Sequence edits to a minibinder against methylmalonyl-CoA epimerase

The starting design is a 66-residue, three-helix minibinder modelled against a bacterial methylmalonyl-CoA epimerase. All structures and binding changes described here are computational predictions, not experimental observations.

Target: MIKKFNHISIAVSNLEKSKKVFEEIFNKKCDMEVDVPDQKVKVAMFDIGGVLFEIIQPTDMESSIAQFVDNRGNALHHIAVSVDDIQKTIEEFIAKGYRMIDQKPRMGAEGHPIAFMHPKSSDGILIEFVEEKEEKKNE

Starting design: MSPYKRWLFRMIRKYARELIRKGAQEEFAREVLRAVDEDPDMPTDDLEAYLMVLTIPGRDYAKANQ

Predicted structure:
């Protein structure tokens, strides 16, 4: 069951320019700016109501993200939504005829199970599902 | 095959192999390699989807500079 947005990621050609644009639109400074050389990106993030808005700039002209931006301009890369049971979510979408890129959950880089829906099933938008378990006392 | 589609195949293989070397997402990355090797006529949209998913940066930014 989908609970909330987890994050939204856009890919841009010029992080400093886009960062200033969104600082004006959101009327706040970005919450974090990082250089991630091993992944060949720079990232700026805004926390908007508990949802991360990520702006990603490639730092290598030959990277796939650089090619994405070169082909599409500044564009939405993907959105992520939180679910309470990712295995059940995948099964329900497959049963309804949705195309999934991931047929089974896999562990994301942050230690949460994830799965992606194929963009053809979501009107051209890449959607990530992230399992986030509720914080409660259980036996 | 178009030069863009050849580039998609090359990048998919590059990033999938890198994930396998790192020990990250190994089962998924191996399945992607299998799929693209077995279907040289895979639709461009499917190739694009694989490449997008393979190249999403990890959100473990703890190693980032301050």
């Amino acid at each position: 069951m989908i609970k909330k947005f987890n994050h939204i990621s856009i890919a841009v050609s010029n992080l400093e320019k886009s960062k200033k644009v969104f600082e004006e639109i959101f009327n706040k400074k970005c919450d974090m700016e990082v250089d991630v050389p091993d992944q060949k990106v720079k990232v700026a993030m805004f926390d908007i109501g508990g949802v991360l808005f990520e702006i990603i700039q490639p730092t290598d002209m030959e990277s796939s993200i650089a090619q994405f931006v070169d082909n599409r301009g500044n564009a939405l890369h993907h959105i992520a939504v939180s679910v309470d049971d990712i295995q059940k979510t995948i099964e329900e979408f497959i049963a309804k005829g949705y195309r999934m890129i991931d047929q089974k959950p896999r562990m994301g880089a942050e230690g949460h199970p994830i799965a992606f829906m194929h963009p053809k099933s979501s009107d051209g938008i890449l959607i990530e599902f992230v399992e986030e378990k509720e914080e409660k006392k259980n036996e | 095959m178009s030069p863009y589609k050849r580039w998609l195949f090359r990048m998919i293989r590059k990033y999938a192999r890198e994930l396998i070397r790192k020990g990250a997402q190994e089962e998924f990355a191996r399945e992607v390699l299998r799929a693209v090797d077995e279907d040289p006529d895979m639709p461009t949209d499917d190739l694009e989807a694989y490449l997008m998913v393979l190249t999403i940066p990890g959100r473990d930014y703890a190693k980032a500079n301050q």

The binder's third helix makes most of the contacts, lying across target strands that carry Val41, His77, Phe116 and Leu126, with its acidic first turn beside target Arg99 and Lys120. The first helix touches target Ser64 and Gln67, while the second and its preceding loop meet target Arg106. Each step edits the parent sequence, the best binder so far.

Step 1. The edits are Arg59→Tyr/Lys63→Asp/Asn65→Asp. Arg59 forms salt bridges with target Glu110 and Glu128 and a hydrogen bond with His7; the other residues make no steady contact. Predicted binding strength seems level with the parent sequence. Tyr59 packs against target Val36, Val43 and Met45 and hydrogen-bonds to Glu54, perhaps offsetting the lost salt bridges.

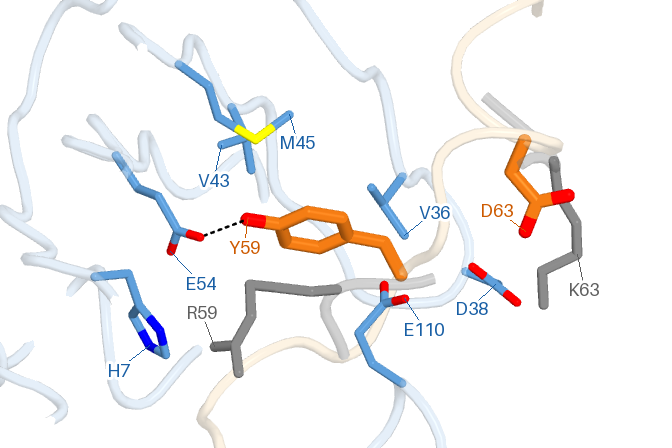
Arg59→Tyr/Lys63→Asp near target His7, Val36, Val43, Glu54 and Glu110, with old side chains gray, new ones orange and target residues blue. The close-ups each come from a single predicted structure, whose polar contacts are dashed; the text goes by what most predictions agree on, which may be fewer bonds.

Step 2. In Tyr15→Gly/Gly58→Leu, the original tyrosine grazes target Ser63 and Ser64, and the glycine backbone hydrogen-bonds to target Gln39. The computed effect is to leave binding essentially as it is. Gly15 makes no steady contact, and Leu58 keeps the backbone bond without adding packing, so neither side chain appears to matter much here.

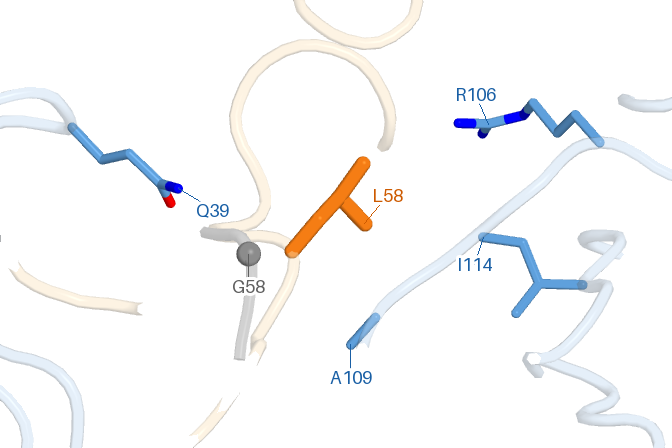
Gly58→Leu with target Gln39, Arg106, Ala109 and Ile114.

Step 3. Trp7→Leu/Phe28→Arg/Thr55→Ile alters Trp7, which rests on target Ser64 and Gln67; Phe28, which lies against target Ile101, Asp102 and Arg106; and Thr55, which hydrogen-bonds to target Ser64. Judged against the parent sequence, the edits confer diminished predicted binding. No reliable complex emerges. Placing arginine beside target Arg106 or removing the threonine hydroxyl could each contribute.

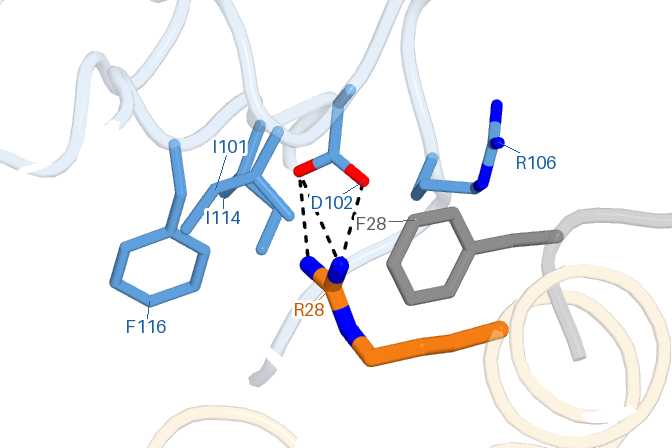
Phe28→Arg with target Ile101, Asp102 and Arg106.

Step 4. Tyr15→Phe/Phe28→Tyr/Asp45→Thr changes the lightly touching Tyr15, the Phe28 ring beside target Ile101, and Asp45, which pairs with target Lys120. Modelled binding seems weaker than for the parent sequence, and the binder's placement is uncertain. Since position 15 tolerates glycine, the added hydroxyl at 28 or the lost charge at 45 is the likelier cause.

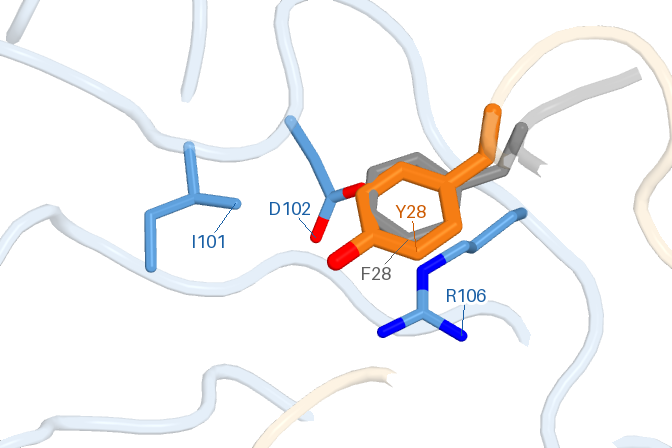
Phe28→Tyr with target Ile101, Asp102 and Arg106.

Step 5. Lys14→Arg/Phe28→Leu/Arg59→His replaces a lysine with no steady partner, the ring on target Ile101, and the arginine bridging target Glu110 and Glu128. The predicted effect is to weaken binding, with no well-defined complex. Leucine may cover its patch less fully, and histidine is shorter than arginine and usually uncharged.

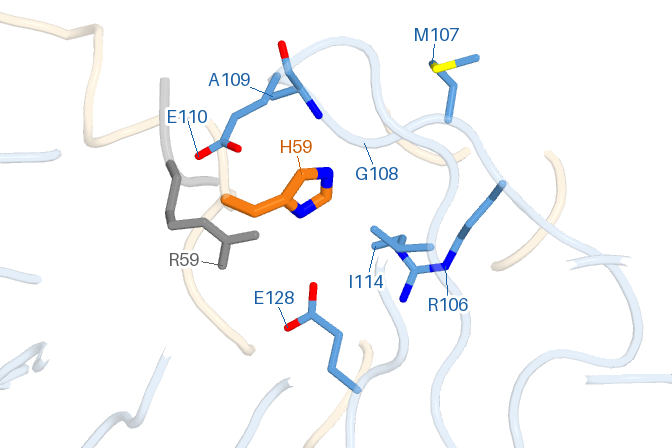
Arg59→His with target Arg106, Glu110, Ile114 and Glu128.

Step 6. In Val53→Ala/Asp60→Leu, the valine sits against target Ile101, Phe116 and Leu126, whereas the aspartate only brushes target Glu110. Relative to the parent sequence, the pair confers poorer computed binding and no dependable placement. Alanine plausibly leaves a gap in this hydrophobic patch, although its effect is not isolated.

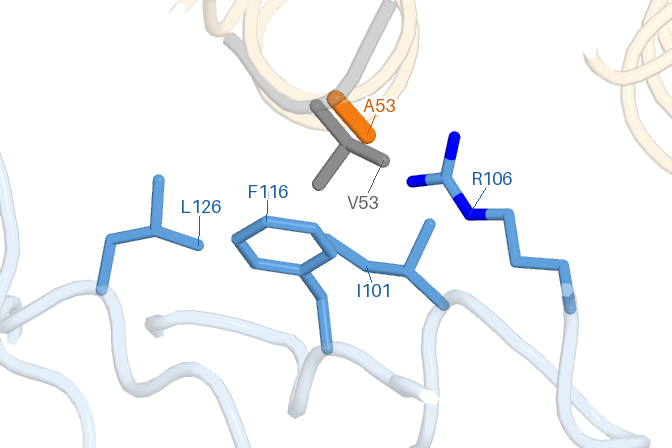
Val53→Ala with target Ile101, Phe116 and Leu126.

Step 7. Met52→Phe/Gly58→Arg involves the methionine lying on target Phe68, His77 and Leu126 and the glycine bonded to target Gln39. Predicted binding strength is about that of the parent sequence. Phe52 keeps the same partners and Arg58 adds a salt bridge to target Asp38, while binder Gln25 loses its packing on target Arg106. The gains and losses may cancel.

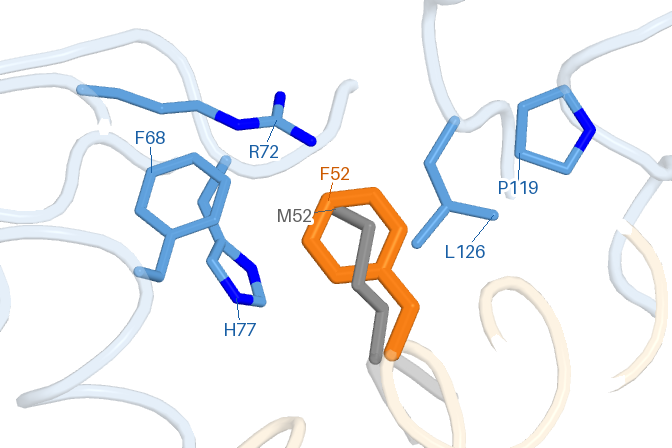
Met52→Phe with target Phe68, His77 and Leu126.

Step 8. Leu51→Gln/Val53→Glu changes the leucine against target Ser64 and the valine against target Ile101, Phe116 and Leu126. These edits are expected to weaken binding, and the model finds no convincing arrangement. Burying a carboxylate among nonpolar side chains is probably costly, though Gln51 may share the responsibility.

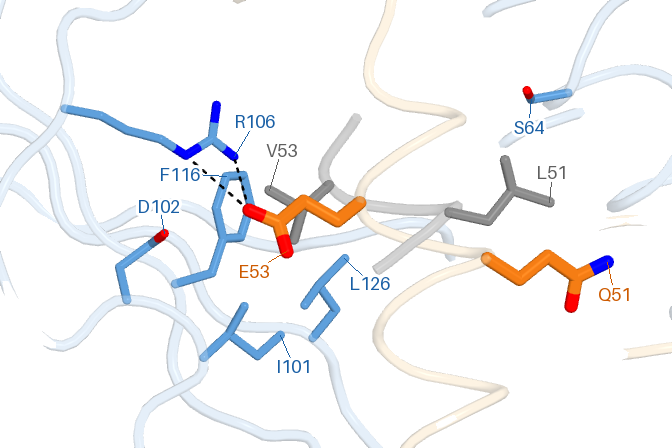
Leu51→Gln/Val53→Glu with target Ser64, Ile101, Phe116 and Leu126.

Step 9. Asp45→Tyr/Glu48→Leu/Arg59→His replaces the partner of target Lys120, a glutamate grazing target Arg72, and the partner of target Glu110 and Glu128. Compared with the parent sequence, the set confers reduced predicted binding, with the complex unresolved. Losing salt bridges at both ends of the helix may explain this.

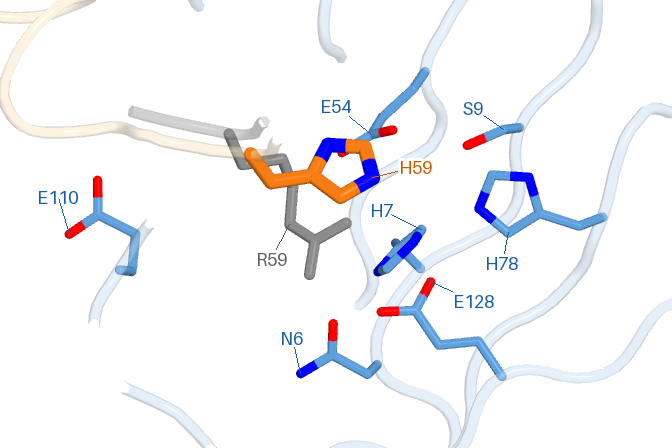
Arg59→His with target His7, Glu54, Glu110 and Glu128.

Step 10. In Glu18→Gln/Arg59→Ile, the glutamate has no steady contact, and the arginine engages target His7, Glu54, Glu110 and Glu128. Predicted binding strength seems far higher than for the parent sequence, and both edits are carried forward. Gln18 remains without a partner. Ile59 packs on target Val36 and Val43, and binder Tyr61 gains contacts with target Met32, Leu52 and Glu54. Tyr59 reached the same valines without benefit, so a compact aliphatic shape may be what helps, although the two edits are not separated.

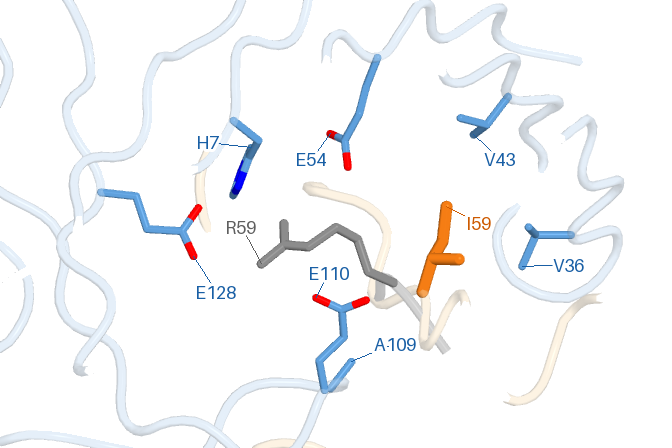
Arg59→Ile with target Val36, Val43, Glu54 and Glu110.

Step 11. Ala49→Leu/Thr55→Ser/Tyr61→Phe alters the alanine against target Ile101, His118 and Pro119, the threonine bonded to target Ser64, and the tyrosine that lies on target Met32 and Met45 and hydrogen-bonds to Glu54. The modelled effect is to weaken binding greatly, leaving no trustworthy placement. Leucine may crowd a site suited to alanine, and phenylalanine lacks a hydroxyl to offer target Glu54.

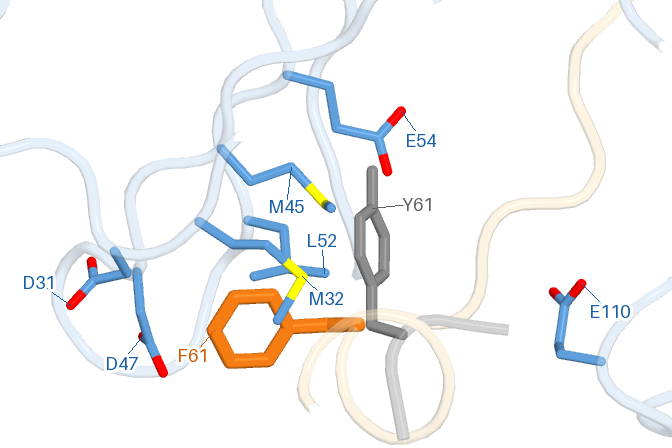
Tyr61→Phe with target Met32, Met45, Leu52 and Glu54.

Step 12. In Lys22→Glu/Met52→Arg/Pro57→Asp, the lysine pairs with target Asp38, the methionine covers target Phe68, His77 and Leu126, and the proline touches target Val41, Ile56 and Ile65. Judged against the parent sequence, the edits confer greatly improved predicted binding, and all are carried forward. Arg52 retains the packing and hydrogen-bonds to the backbone of target His77, despite the like charge of target Arg72 nearby. Asp57 forms a salt bridge with target Arg106, while Glu22 just grazes target Gln39. Binder Gln18 now bonds to the backbone of target Asp38, and binder Tyr15 settles on target Ser64. The new polar contacts may help, as may removing a proline from the helix, but no edit can be credited alone.

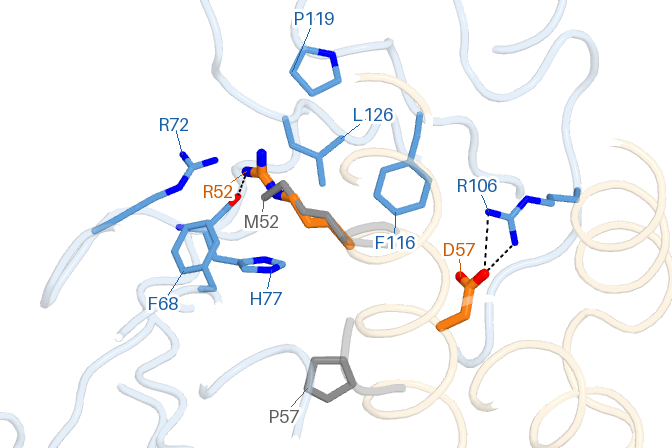
Met52→Arg/Pro57→Asp with target Phe68, Arg72, His77, Arg106 and Leu126.

Step 13. Asp46→Glu/Leu51→Ala/Arg52→Lys changes the aspartate bound to target Arg99 and His118, the leucine on target Ser64, and the arginine at target His77. Computed binding seems weaker than for the parent sequence. Glu46 and Lys52 preserve their predecessors' contacts, but Ala51 scarcely reaches target Ser64. Binder Tyr50 and Thr55 also lose packing on target Ile101 and Ser64, respectively, suggesting a looser fit.

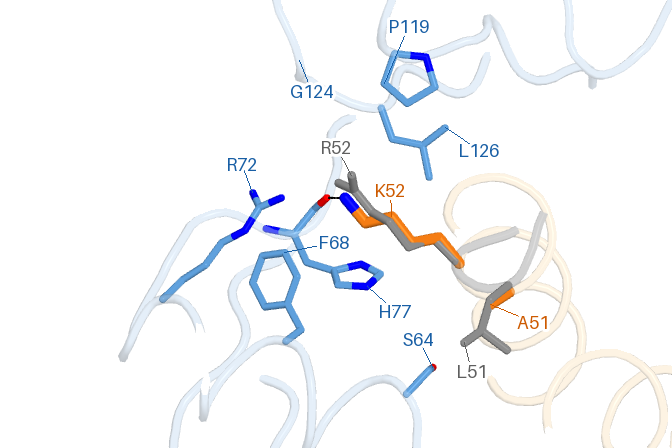
Leu51→Ala/Arg52→Lys with target Ser64, Phe68, His77 and Leu126.

Step 14. Phe28→Leu/Leu51→Ala/Ile59→Phe replaces the ring on target Ile101, the leucine on target Ser64, and the isoleucine now resting on target Val41 and Ile56. The edits are predicted to weaken binding sharply, and no clear complex forms. Ala51 still permitted one in step 13, which points toward lost coverage at 28 or excess bulk at 59.

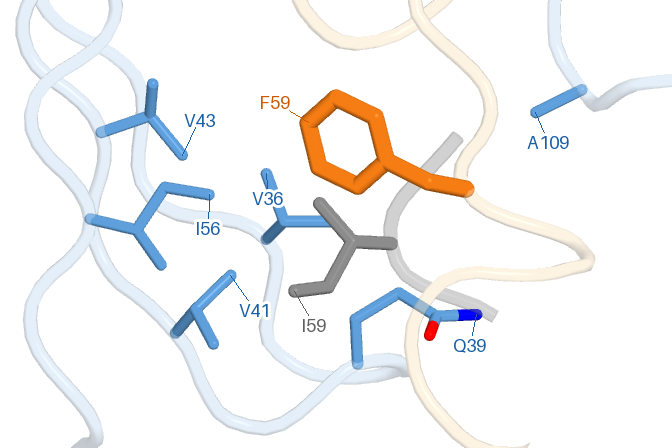
Ile59→Phe with target Val36, Val41, Val43 and Ile56.

Step 15. In Phe28→Val/Tyr61→Ile, the phenylalanine packs on target Ile101, Asp102 and Arg106, while the tyrosine now merely skims target Ala109. Against the parent sequence, the pair confers much poorer modelled binding and an uncertain placement. With Tyr61 so lightly engaged, losing the Phe28 ring is the more probable cause.

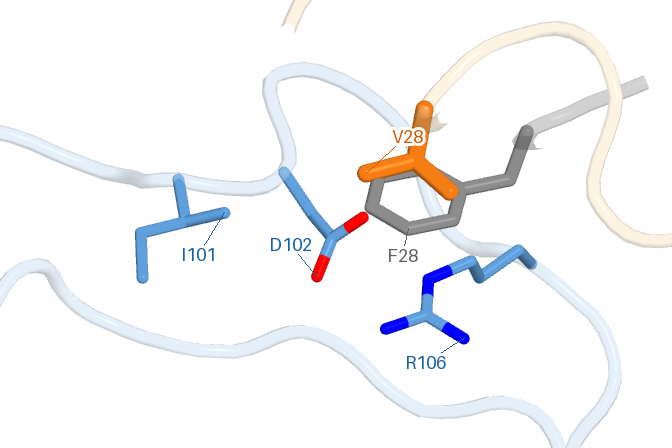
Phe28→Val with target Ile101, Asp102 and Arg106.

Step 16. Tyr15→Gln/Tyr61→Gly removes one tyrosine that packs on target Ser64 and bonds to its backbone, and another that skims target Ala109. Predicted binding strength seems level with the parent sequence. Gln15 hydrogen-bonds to target Gln39 instead, although binder Gln25 and Thr55 lose some packing. Both rings appear dispensable in this parent, supporting the reading of step 15.

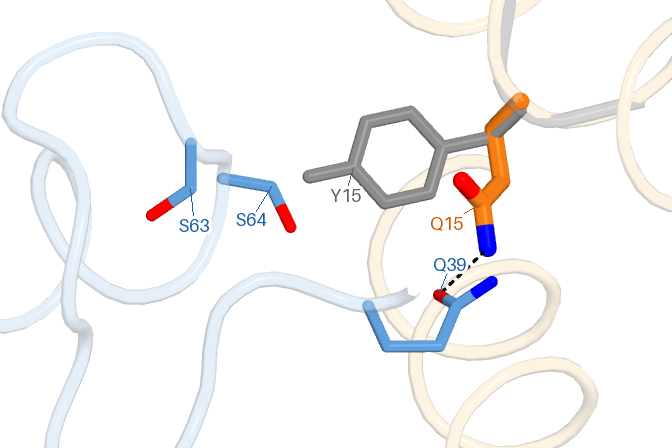
Tyr15→Gln with target Gln39, Ser63 and Ser64.

Step 17. In Asp57→Lys/Lys63→His, the original residues form salt bridges with target Arg106 and Glu54, respectively. The expected effect is to weaken binding greatly. Lys57 only brushes target Ile114 and Phe116, and binder Gln25 loses its hydrogen bond to target Arg106. His63 finds target Met32, Met45 and Glu110, and the first helix gains contacts with target Glu62. These apparently cannot offset the lost pairings and a positive charge near target Arg106.

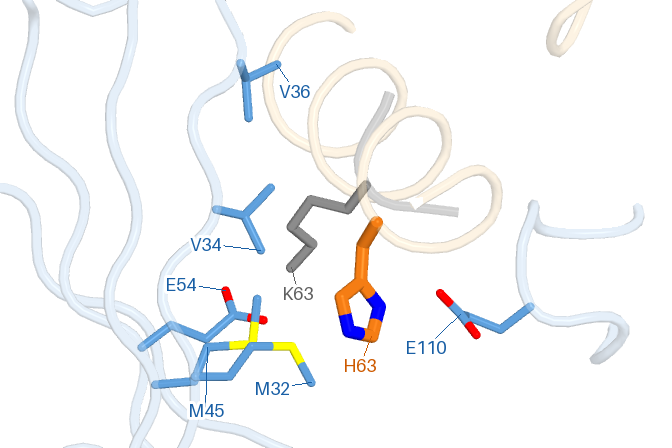
Lys63→His with target Met32, Met45, Glu54 and Glu110.

The best design is that of step 12, carrying Glu18→Gln/Lys22→Glu/Met52→Arg/Pro57→Asp/Arg59→Ile. Its interface is confidently modelled, and its predicted binding is far stronger than that of the starting design.

Final design: MSPYKRWLFRMIRKYARQLIREGAQEEFAREVLRAVDEDPDMPTDDLEAYLRVLTIDGIDYAKANQ

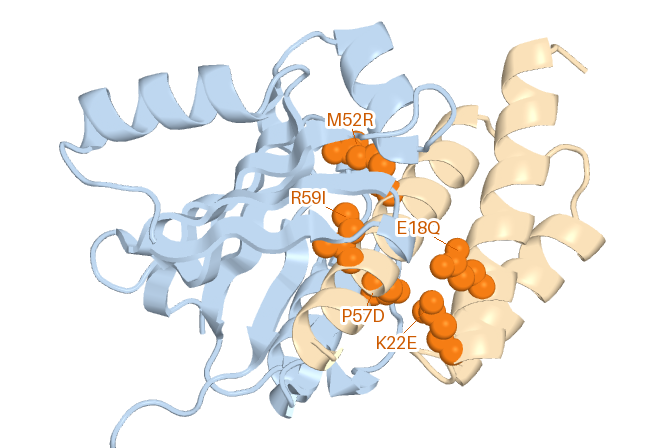
The final complex, with the target pale blue, the binder pale orange and side chains that differ from the start as orange spheres.

The predictions favor a third helix with closely fitted nonpolar side chains: valine at 53 against target Ile101, Phe116 and Leu126, isoleucine at 59 against target Val41, a small residue at 49, and leucine at 51 beside target Ser64. The favored design also keeps Ile56 against target His77 and Phe116, though that position is untested. Phenylalanine is preferred at 28, where every variant with a replacement fares worse.

Around this core, the predictions favor acids at binder positions 46 and 57 facing target Arg99 and Arg106, threonine at 55 for target Ser64, lysine at 63 for target Glu54, and a long side chain at 52 that both packs and bonds to the backbone of target His77. Positions 15 and 58, and 61 in the final design, appear tolerant. The changes to avoid are shrinking or charging position 53, shortening 51, enlarging 49, and placing positive charge near target Arg106. Because edits always come in groups, each preference is an inference from combined changes.